Researcher: The target is a CBM-cenC domain-containing protein from Fusarium oxysporum: MSVSIKSDLAHTGFHSAYWSITNTAQNGYIEQTVTLEQRQLYSLTYWWYIDEDQQPQNFQDCYIGVEQRSVDDSGAYFPDFLQLETPLPLKTWTKQDITFNSETISPAVMKFSIRCLTNAGSGLRIVIDDIHLSKKA

The starting antibody Fv, numbered sequentially along each chain: VH: EVQLVQSGAEVKKPGSSVKVSCKASGYTDTDDDIHWVRQAPGQGLEWIGYIKPDSGYTKYAQKFQGRVTLTSDKSTSTAYMELSSLRSEDTAVYYCARDERTPYRMDVWGQGTTVTVSS VL: DIQMTQSPSSLSASVGDRVTITCRASEHEFSIGSWYQQKPGKVPKLLIYNFFQLQEGVPSRFSGSGSGTDFTLTISSLQPEDVATYYCQHYYMFIDTFGQGTRLEIK

Predicted starting complex, target first:
């Protein structure tokens, strides 16, 4: 089991997702279809949390990826690529706050996933929570 | 204004090493990654690798693994590329480029450093 | 790792023509595509990043489309100053790869 989610929509947001990465680099994702006004600035915030007591091995080859993909798969953007860097903030919620332009991609599938190269991040437990997406004034 | 200024041209013999510098100016504290790209005469662009100056993390293209070393000195805002065991096919212009990590893009390029490998 | 196929390798077109250059990569999940212009004797210049986003100062006749493994650069109305070599770039799992280049000339 690599990902679990709670569904509760305020705007176009997600609730917490919990990744448990094993030595086989099992990766999962969460996604939701949203309608964005085109060519508008949006704020995307989310919180991440490393559920580990010790610094994990080889985690530098992992990232949290955020994708904005058109529902017809004709185009995609990546509003965020957060590479996990040493030292990780263990047992601590860290906020990510980005601004991106929606361009012409709407309706969009907003996808969050954790990707690791090869066996990097084995045994890494990550929670993503409080995903919030709103149009900026 | 961010600018990348590279060291001067090098002429090297096969089997030797070269170390090219890339000094950033116009900013002091940055999480920007520094990429290295080369271009042989009449050829296309070829990615070598990148370094994250704040952590020292590096990633290299498979072709260069074992021959290239990327380093940085944050106190001087300078990145370095060292390429060893030079061959004639390493004759190229070597560029450094700044990557803003969010969003990913190589938007500022150095002027290039010509490295000539000849016997 | 990533194999990049950029087509065509060269192209000759008239002023005002619509020009399309295509890039295909072997891997696609969580990938980013970009386009660069290089004029003779000059350093590469970023045109398009993140598949669609126009770099500041780039004319609006340039646009990007596609995603993942297949993405394109379009020049809606070719101008004389667009004579250059164009490179696609693909980022996947911390590795960058450039296409072979497309040399664009005016008839």
């Amino acid at each position: 089991m690599s990902v679990s989610i709670k569904s509760d929509l305020a705007h176009t947001g997600f609730h917490s997702a919990y990744w448990s990465i094993t030595n086989t680099a099992q990766n999962g994702y969460i996604e939701q279809t949203v309608t964005l006004e085109q060519r508008q600035l949006y704020s995307l915030t989310y919180w991440w949390y490393i559920d580990e007591d010790q610094q994990p091995q080889n985690f530098q080859d992992c990232y949290i990826g955020v994708e904005q993909r058109s529902v017809d798969d004709s185009g995609a953007y990546f509003p965020d690529f957060l590479q996990l860097e040493t030292p990780l903030p263990l047992k601590t919620w860290t906020k990510q706050d980005i601004t991106f332009n929606s361009e012409t991609i709407s309706p969009a599938v907003m996808k969050f996933s954790i990707r690791c190269l090869t066996n990097a991040g084995s045994g890494l437990r990550i929670v993503i929570d409080d995903i919030h997406l709103s149009k900026k004034a | 204004e961010v600018q990348l200024v590279q060291s001067g041209a090098e002429v090297k013999k096969p089997g030797s090493s070269v170390k090219v510098s890339c000094k950033a100016s116009g900013y002091t504290d940055t999480d920007d990654d520094i990429h290295w790209v080369r271009q042989a005469p009449g050829q296309g662009l070829e990615w070598i690798g990148y370094i994250k100056p704040d952590s020292g993390y590096t990633k290299y293209a498979q072709k260069f693994q074992g021959r290239v070393t990327l380093t940085s000195d944050k106190s001087t805002s300078t990145a370095y590329m060292e390429l060893s065991s030079l061959r004639s096919e390493d004759t190229a212009v070597y560029y450094c480029a700044r990557d803003e990590r969010t969003p990913y893009r190589m938007d500022v390029w150095g002027q290039g450093t010509t490295v000539t490998v000849s016997s | 790792d990533i194999q990049m196929t950029q087509s065509p390798s060269s192209l000759s077109a008239s002023v005002g023509d619509r020009v399309t250059i295509t890039c295909r990569a072997s891997e696609h999940e969580f990938s980013i595509g970009s386009w660069y212009q290089q004029k003779p004797g000059k350093v590469p210049k970023l045109l398009i990043y993140n598949f669609f986003q126009l770099q500041e100062g780039v004319p609006s006749r340039f646009s990007g489309s596609g995603s993942g493994t297949d993405f394109t650069l379009t020049i809606s109305s070719l101008q004389p100053e667009d004579v250059a070599t164009y490179y696609c770039q693909h980022y996947y799992m911390f590795i960058d790869t450039f296409g072979q280049g497309t040399r664009l000339e005016i008839k």

Modeller: Every structure and binding outcome here is computed, not measured.

Researcher: Is swapping D to Y at position H:54 likely to make the binder stickier?

Modeller: Yes, likely far stickier, so this variant becomes the incumbent. H: and L: mark the binder's heavy and light chains; unprefixed residues are the target's. H:D54, in CDR-H2, sits near the equally negative E85. Tyrosine makes no steady contact and L:E29 stops resting against R115, so the gain probably comes from relieving repulsion.

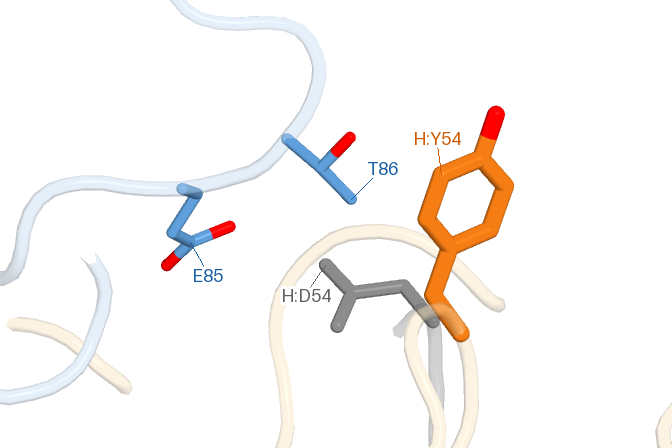
D to Y at H:54 near E85 and T86, with the old side chain gray, the new one orange and target residues blue. Dashes in these pictures mark polar contacts in a single prediction; the text goes by what most predictions agree on, which may be fewer bonds.

Researcher: Should we consider I to T at position L:95 a downgrade from the incumbent?

Modeller: Yes, a large predicted downgrade. Neither residue at this CDR-L3 position steadily touches the target, but H:K59 loses its salt bridge with D61. Isoleucine may support the neighbouring loops better than the smaller, polar threonine.

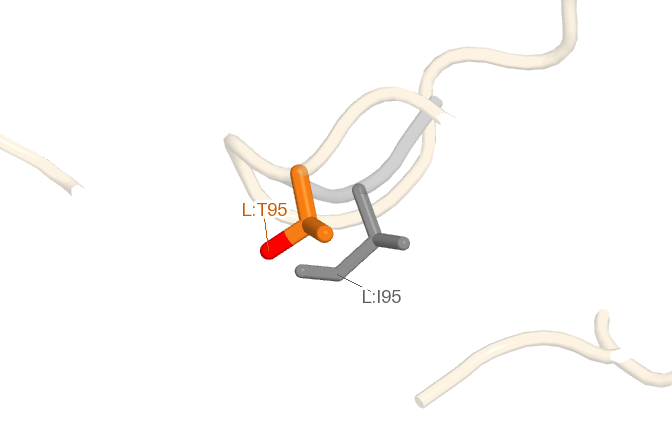
I to T at L:95, with no target residue close enough to draw.

Researcher: Would the variant with M to A at position L:93 bind less well?

Modeller: Yes, far less well in the prediction. This CDR-L3 methionine lies against Y63, R115, C116 and L117, while alanine reaches only L117. A long, flexible side chain seems needed to cover that patch.

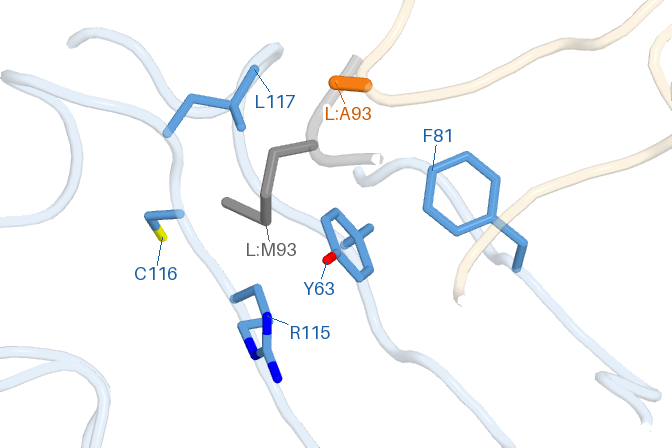
M to A at L:93 with Y63, F81, R115, C116 and L117.

Researcher: Is the binder worse after Y to W at position L:92?

Modeller: Yes, it is predicted to bind much worse. L:Y92, also in CDR-L3, hydrogen-bonds to R115. Tryptophan lacks the hydroxyl and holds no steady contact. L:F30 also loses R115 and L:F52 loses G75, suggesting that the larger ring unsettles nearby loops.

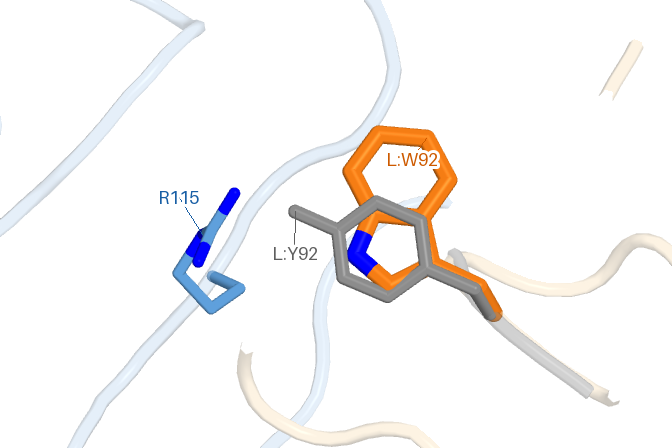
Y to W at L:92 beside R115.

Researcher: Say we swap Y to S at position H:50. Gain, loss, or no real change?

Modeller: A predicted loss. In the incumbent, this CDR-H2 tyrosine hydrogen-bonds to Q83. Serine also carries a hydroxyl but makes no lasting contact, presumably because it is too short to reach.

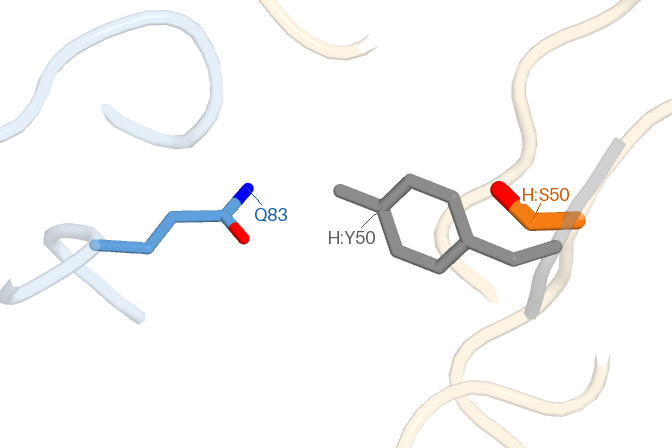
Y to S at H:50 beside Q83.

Researcher: Is I to L at position L:32 likely to make it stickier?

Modeller: No, likely far less sticky. L:I32, in CDR-L1, nestles against F78. With leucine the complex has no reliable predicted arrangement, so its contacts cannot be read. The residues are similar in size, so the branching position may matter.

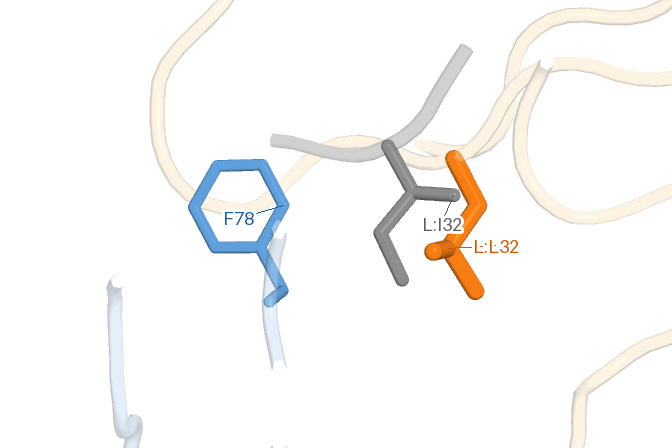
I to L at L:32 beside F78.

Researcher: Does Y to N at position H:57 count as a downgrade?

Modeller: Yes, a steep one as modelled. This CDR-H2 tyrosine leans on Q60 and D61 and hydrogen-bonds to D61. Asparagine instead touches and hydrogen-bonds to E85, while L:F30 loses K111 and R115. The new bond apparently cannot replace the ring's surface and reach.

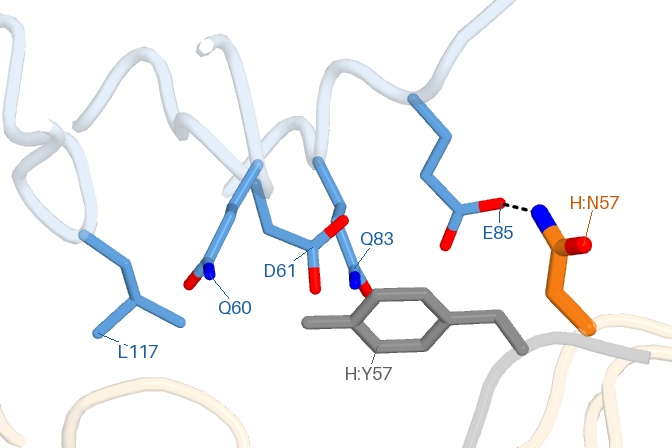
Y to N at H:57 with Q60, D61, Q83, E85 and L117.

Researcher: Would F to L at position L:51 bind less well than the incumbent?

Modeller: Yes, weaker binding is expected. In CDR-L2, phenylalanine only grazes A76. Leucine sits more firmly against it, but neighbouring L:F52 loses G75. That exchange does not clearly explain the decline.

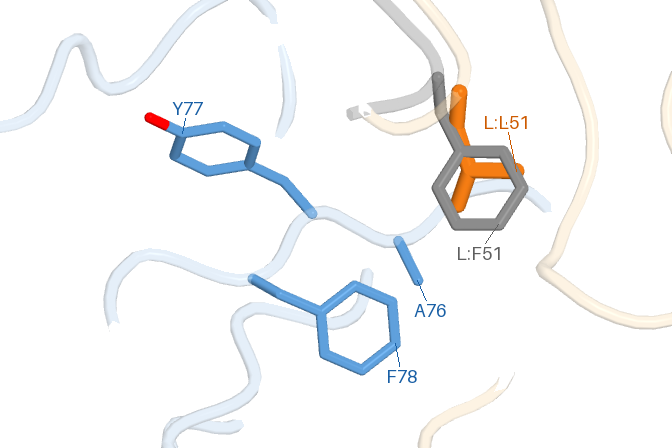
F to L at L:51 with A76, Y77 and F78.

Researcher: Is it a worse binder after F to Y at position L:94?

Modeller: Yes, far worse by prediction. This CDR-L3 ring fits against D61, C62, Y63, Q83 and L117. With tyrosine, the binder's placement becomes uncertain. Perhaps these close surroundings leave no room for an added hydroxyl.

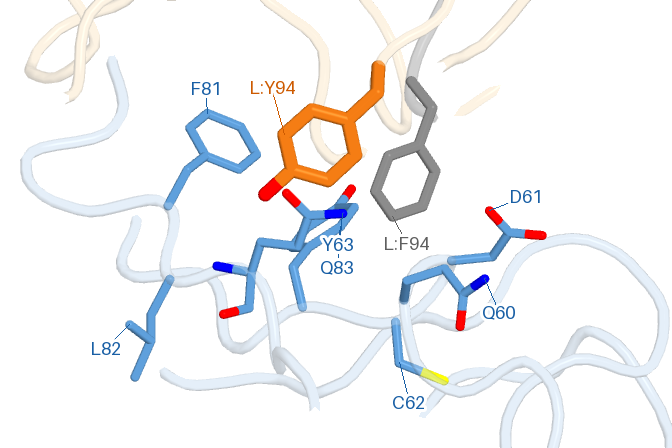
F to Y at L:94 with Q60, D61, C62, Y63, F81, L82 and Q83.

Researcher: Suppose we swap S to L at position L:31. Gain, loss, or neither?

Modeller: A large computed loss. This CDR-L1 serine just brushes F78, and the leucine variant settles into no dependable arrangement. Extra bulk might disturb L:F30 and L:I32 on either side, though the contacts cannot confirm that.

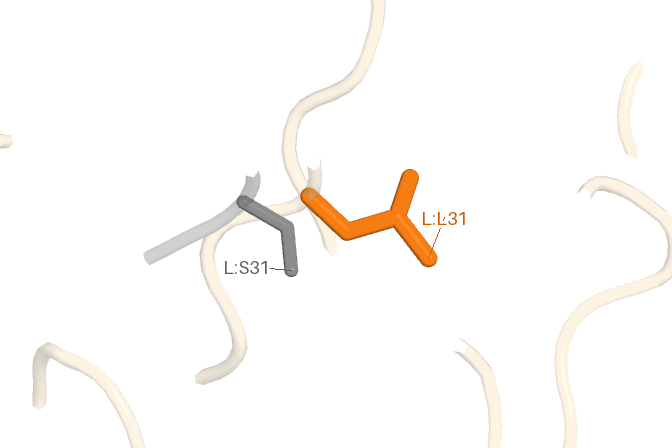
S to L at L:31, with no target residue near enough to show.

Researcher: Is Y to Q at position H:57 likely to add stickiness?

Modeller: No, it is likely much less sticky. Glutamine is longer than asparagine, yet yields no trustworthy model of the complex. Both amides fall short, suggesting that tyrosine's ring and its bond to D61 suit this spot.

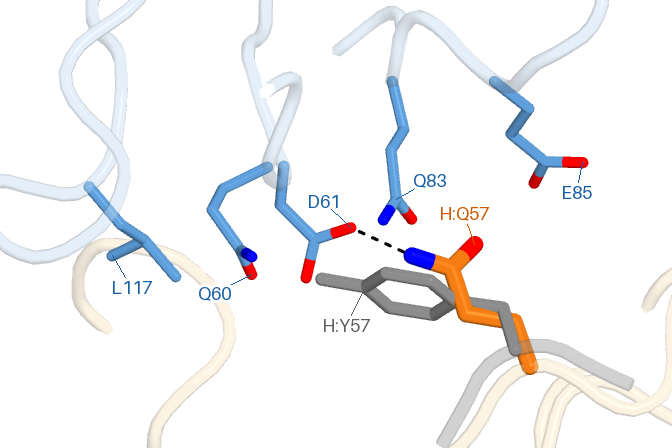
Y to Q at H:57 with Q60, D61, Q83, E85 and L117.

Researcher: Should N to M at position L:50 be considered a downgrade?

Modeller: Yes, a major predicted downgrade. L:N50, in CDR-L2, rests against Y77 and hydrogen-bonds to the backbone of F78. Methionine's side chain cannot make that bond and only skims P79. L:I32 gains contact with F81, apparently too little to compensate.

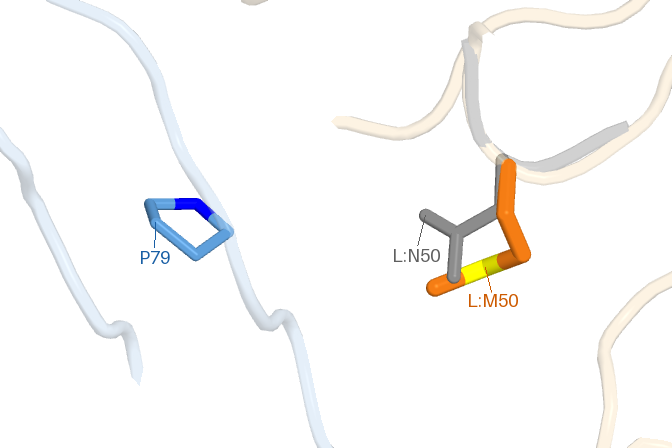
N to M at L:50 near P79, with the old binder overlaid on the new pose.

Researcher: Would F to G at position L:94 bind less well?

Modeller: No, it is predicted to bind better, and becomes the incumbent. The ring's contacts vanish, but the glycine backbone hydrogen-bonds to Y63. L:F30 and L:I32 both gain F81, although L:F30 gives up E67 and K111. Taken with the tyrosine variant, this suggests a crowded spot where removing bulk lets the loops settle.

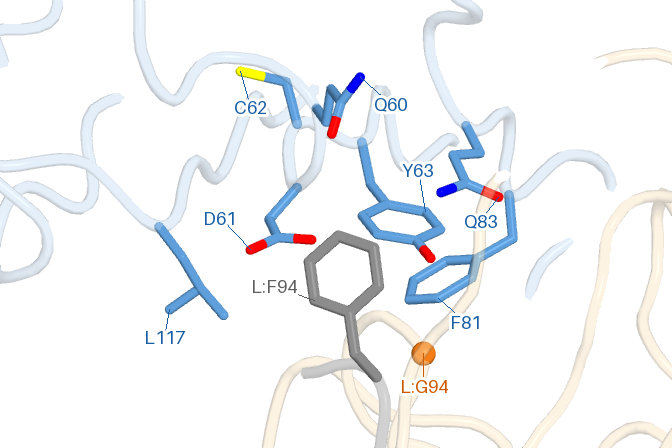
F to G at L:94 with Q60, D61, C62, Y63, F81, Q83 and L117.

Researcher: Is the binder worse than this incumbent after N to H at position L:50?

Modeller: Yes, its modelled binding is far worse. Asparagine touches Y77 and F78 and keeps its bond to the F78 backbone; histidine merely grazes P79 and D80. The binder shifts, bringing L:E29 against F78 and L:F30 against V66 and E67. But L:F30 loses S113, and the hydrogen bonds from H:K52 to Q83 and H:Y57 to D61 break. As with methionine, a larger residue seems unable to replace the compact amide.

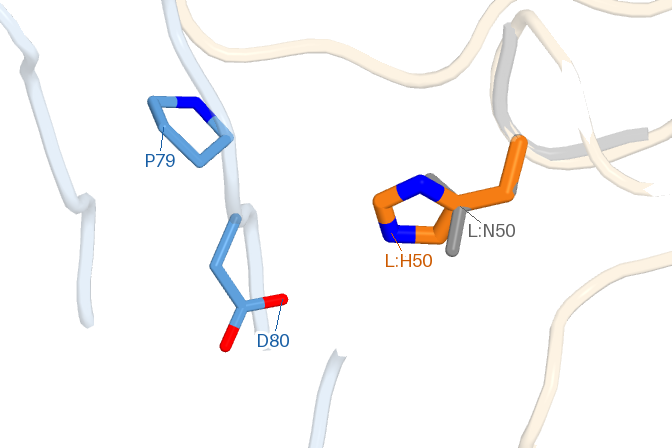
N to H at L:50 near P79 and D80, with the old binder overlaid on the new pose.

Researcher: Say we swap F to L at position L:52. Gain, loss, or no real change?

Modeller: A predicted gain, making this the incumbent. In CDR-L2, phenylalanine contacts Y77 and I105. Leucine keeps both and adds E103, though L:F51 loses Y77. The smaller, branched side chain may fit this patch more closely.

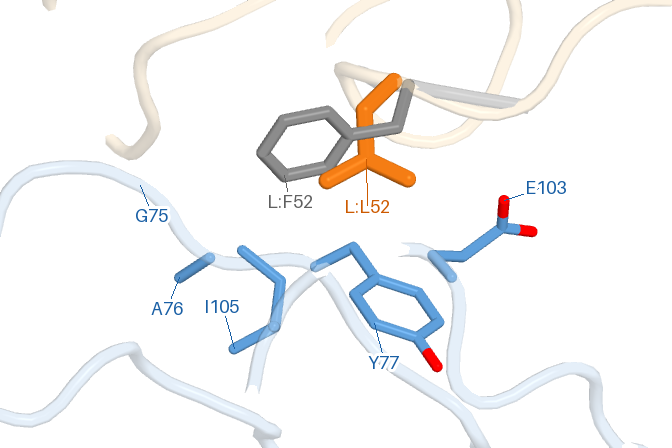
F to L at L:52 with G75, A76, Y77, E103 and I105.

Researcher: Which design is best overall?

Modeller: The one combining D to Y at H:54, F to G at L:94 and F to L at L:52. It is predicted to bind far better than the start, with a confidently modelled interface: VH: EVQLVQSGAEVKKPGSSVKVSCKASGYTDTDDDIHWVRQAPGQGLEWIGYIKPYSGYTKYAQKFQGRVTLTSDKSTSTAYMELSSLRSEDTAVYYCARDERTPYRMDVWGQGTTVTVSS VL: DIQMTQSPSSLSASVGDRVTITCRASEHEFSIGSWYQQKPGKVPKLLIYNFLQLQEGVPSRFSGSGSGTDFTLTISSLQPEDVATYYCQHYYMGIDTFGQGTRLEIK

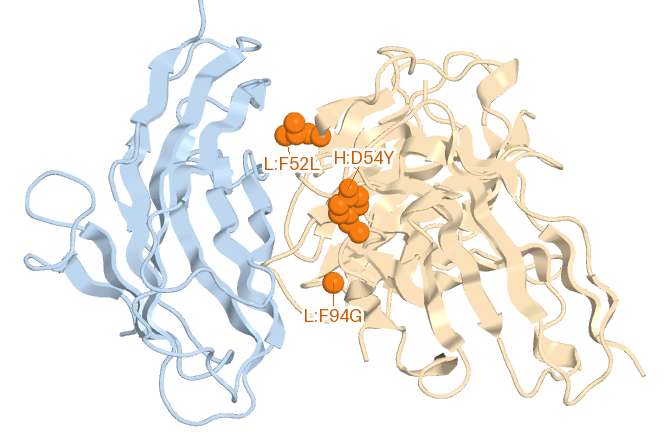
The whole final complex, target pale blue and binder pale orange, with changed side chains as orange spheres.

Researcher: What does this target want from a binder?

Modeller: The predictions favor hydrophobic cover around Y63, F78 and F81, supplied by L:F30, L:I32, L:Y91 and H:Y104, with a long L:M93 reaching R115 through L117. Of these, only L:32 and L:93 have swaps to back them. Leucine suits L:52 beside Y77 and I105, while L:51 prefers phenylalanine.

They also favor precisely placed polar groups: H:Y50 at Q83, H:Y57 and H:K59 at D61, H:K52 at E85, and L:N50 at the F78 backbone. Glycine at L:94 lets the backbone bond to Y63.

They disfavor negative charge at H:54 near E85, shorter replacements for the CDR-H2 tyrosines at H:50 and H:57, and added bulk at L:31, L:50, L:92 or L:94. Even modest swaps, leucine at L:32 or threonine at L:95, are predicted to be costly.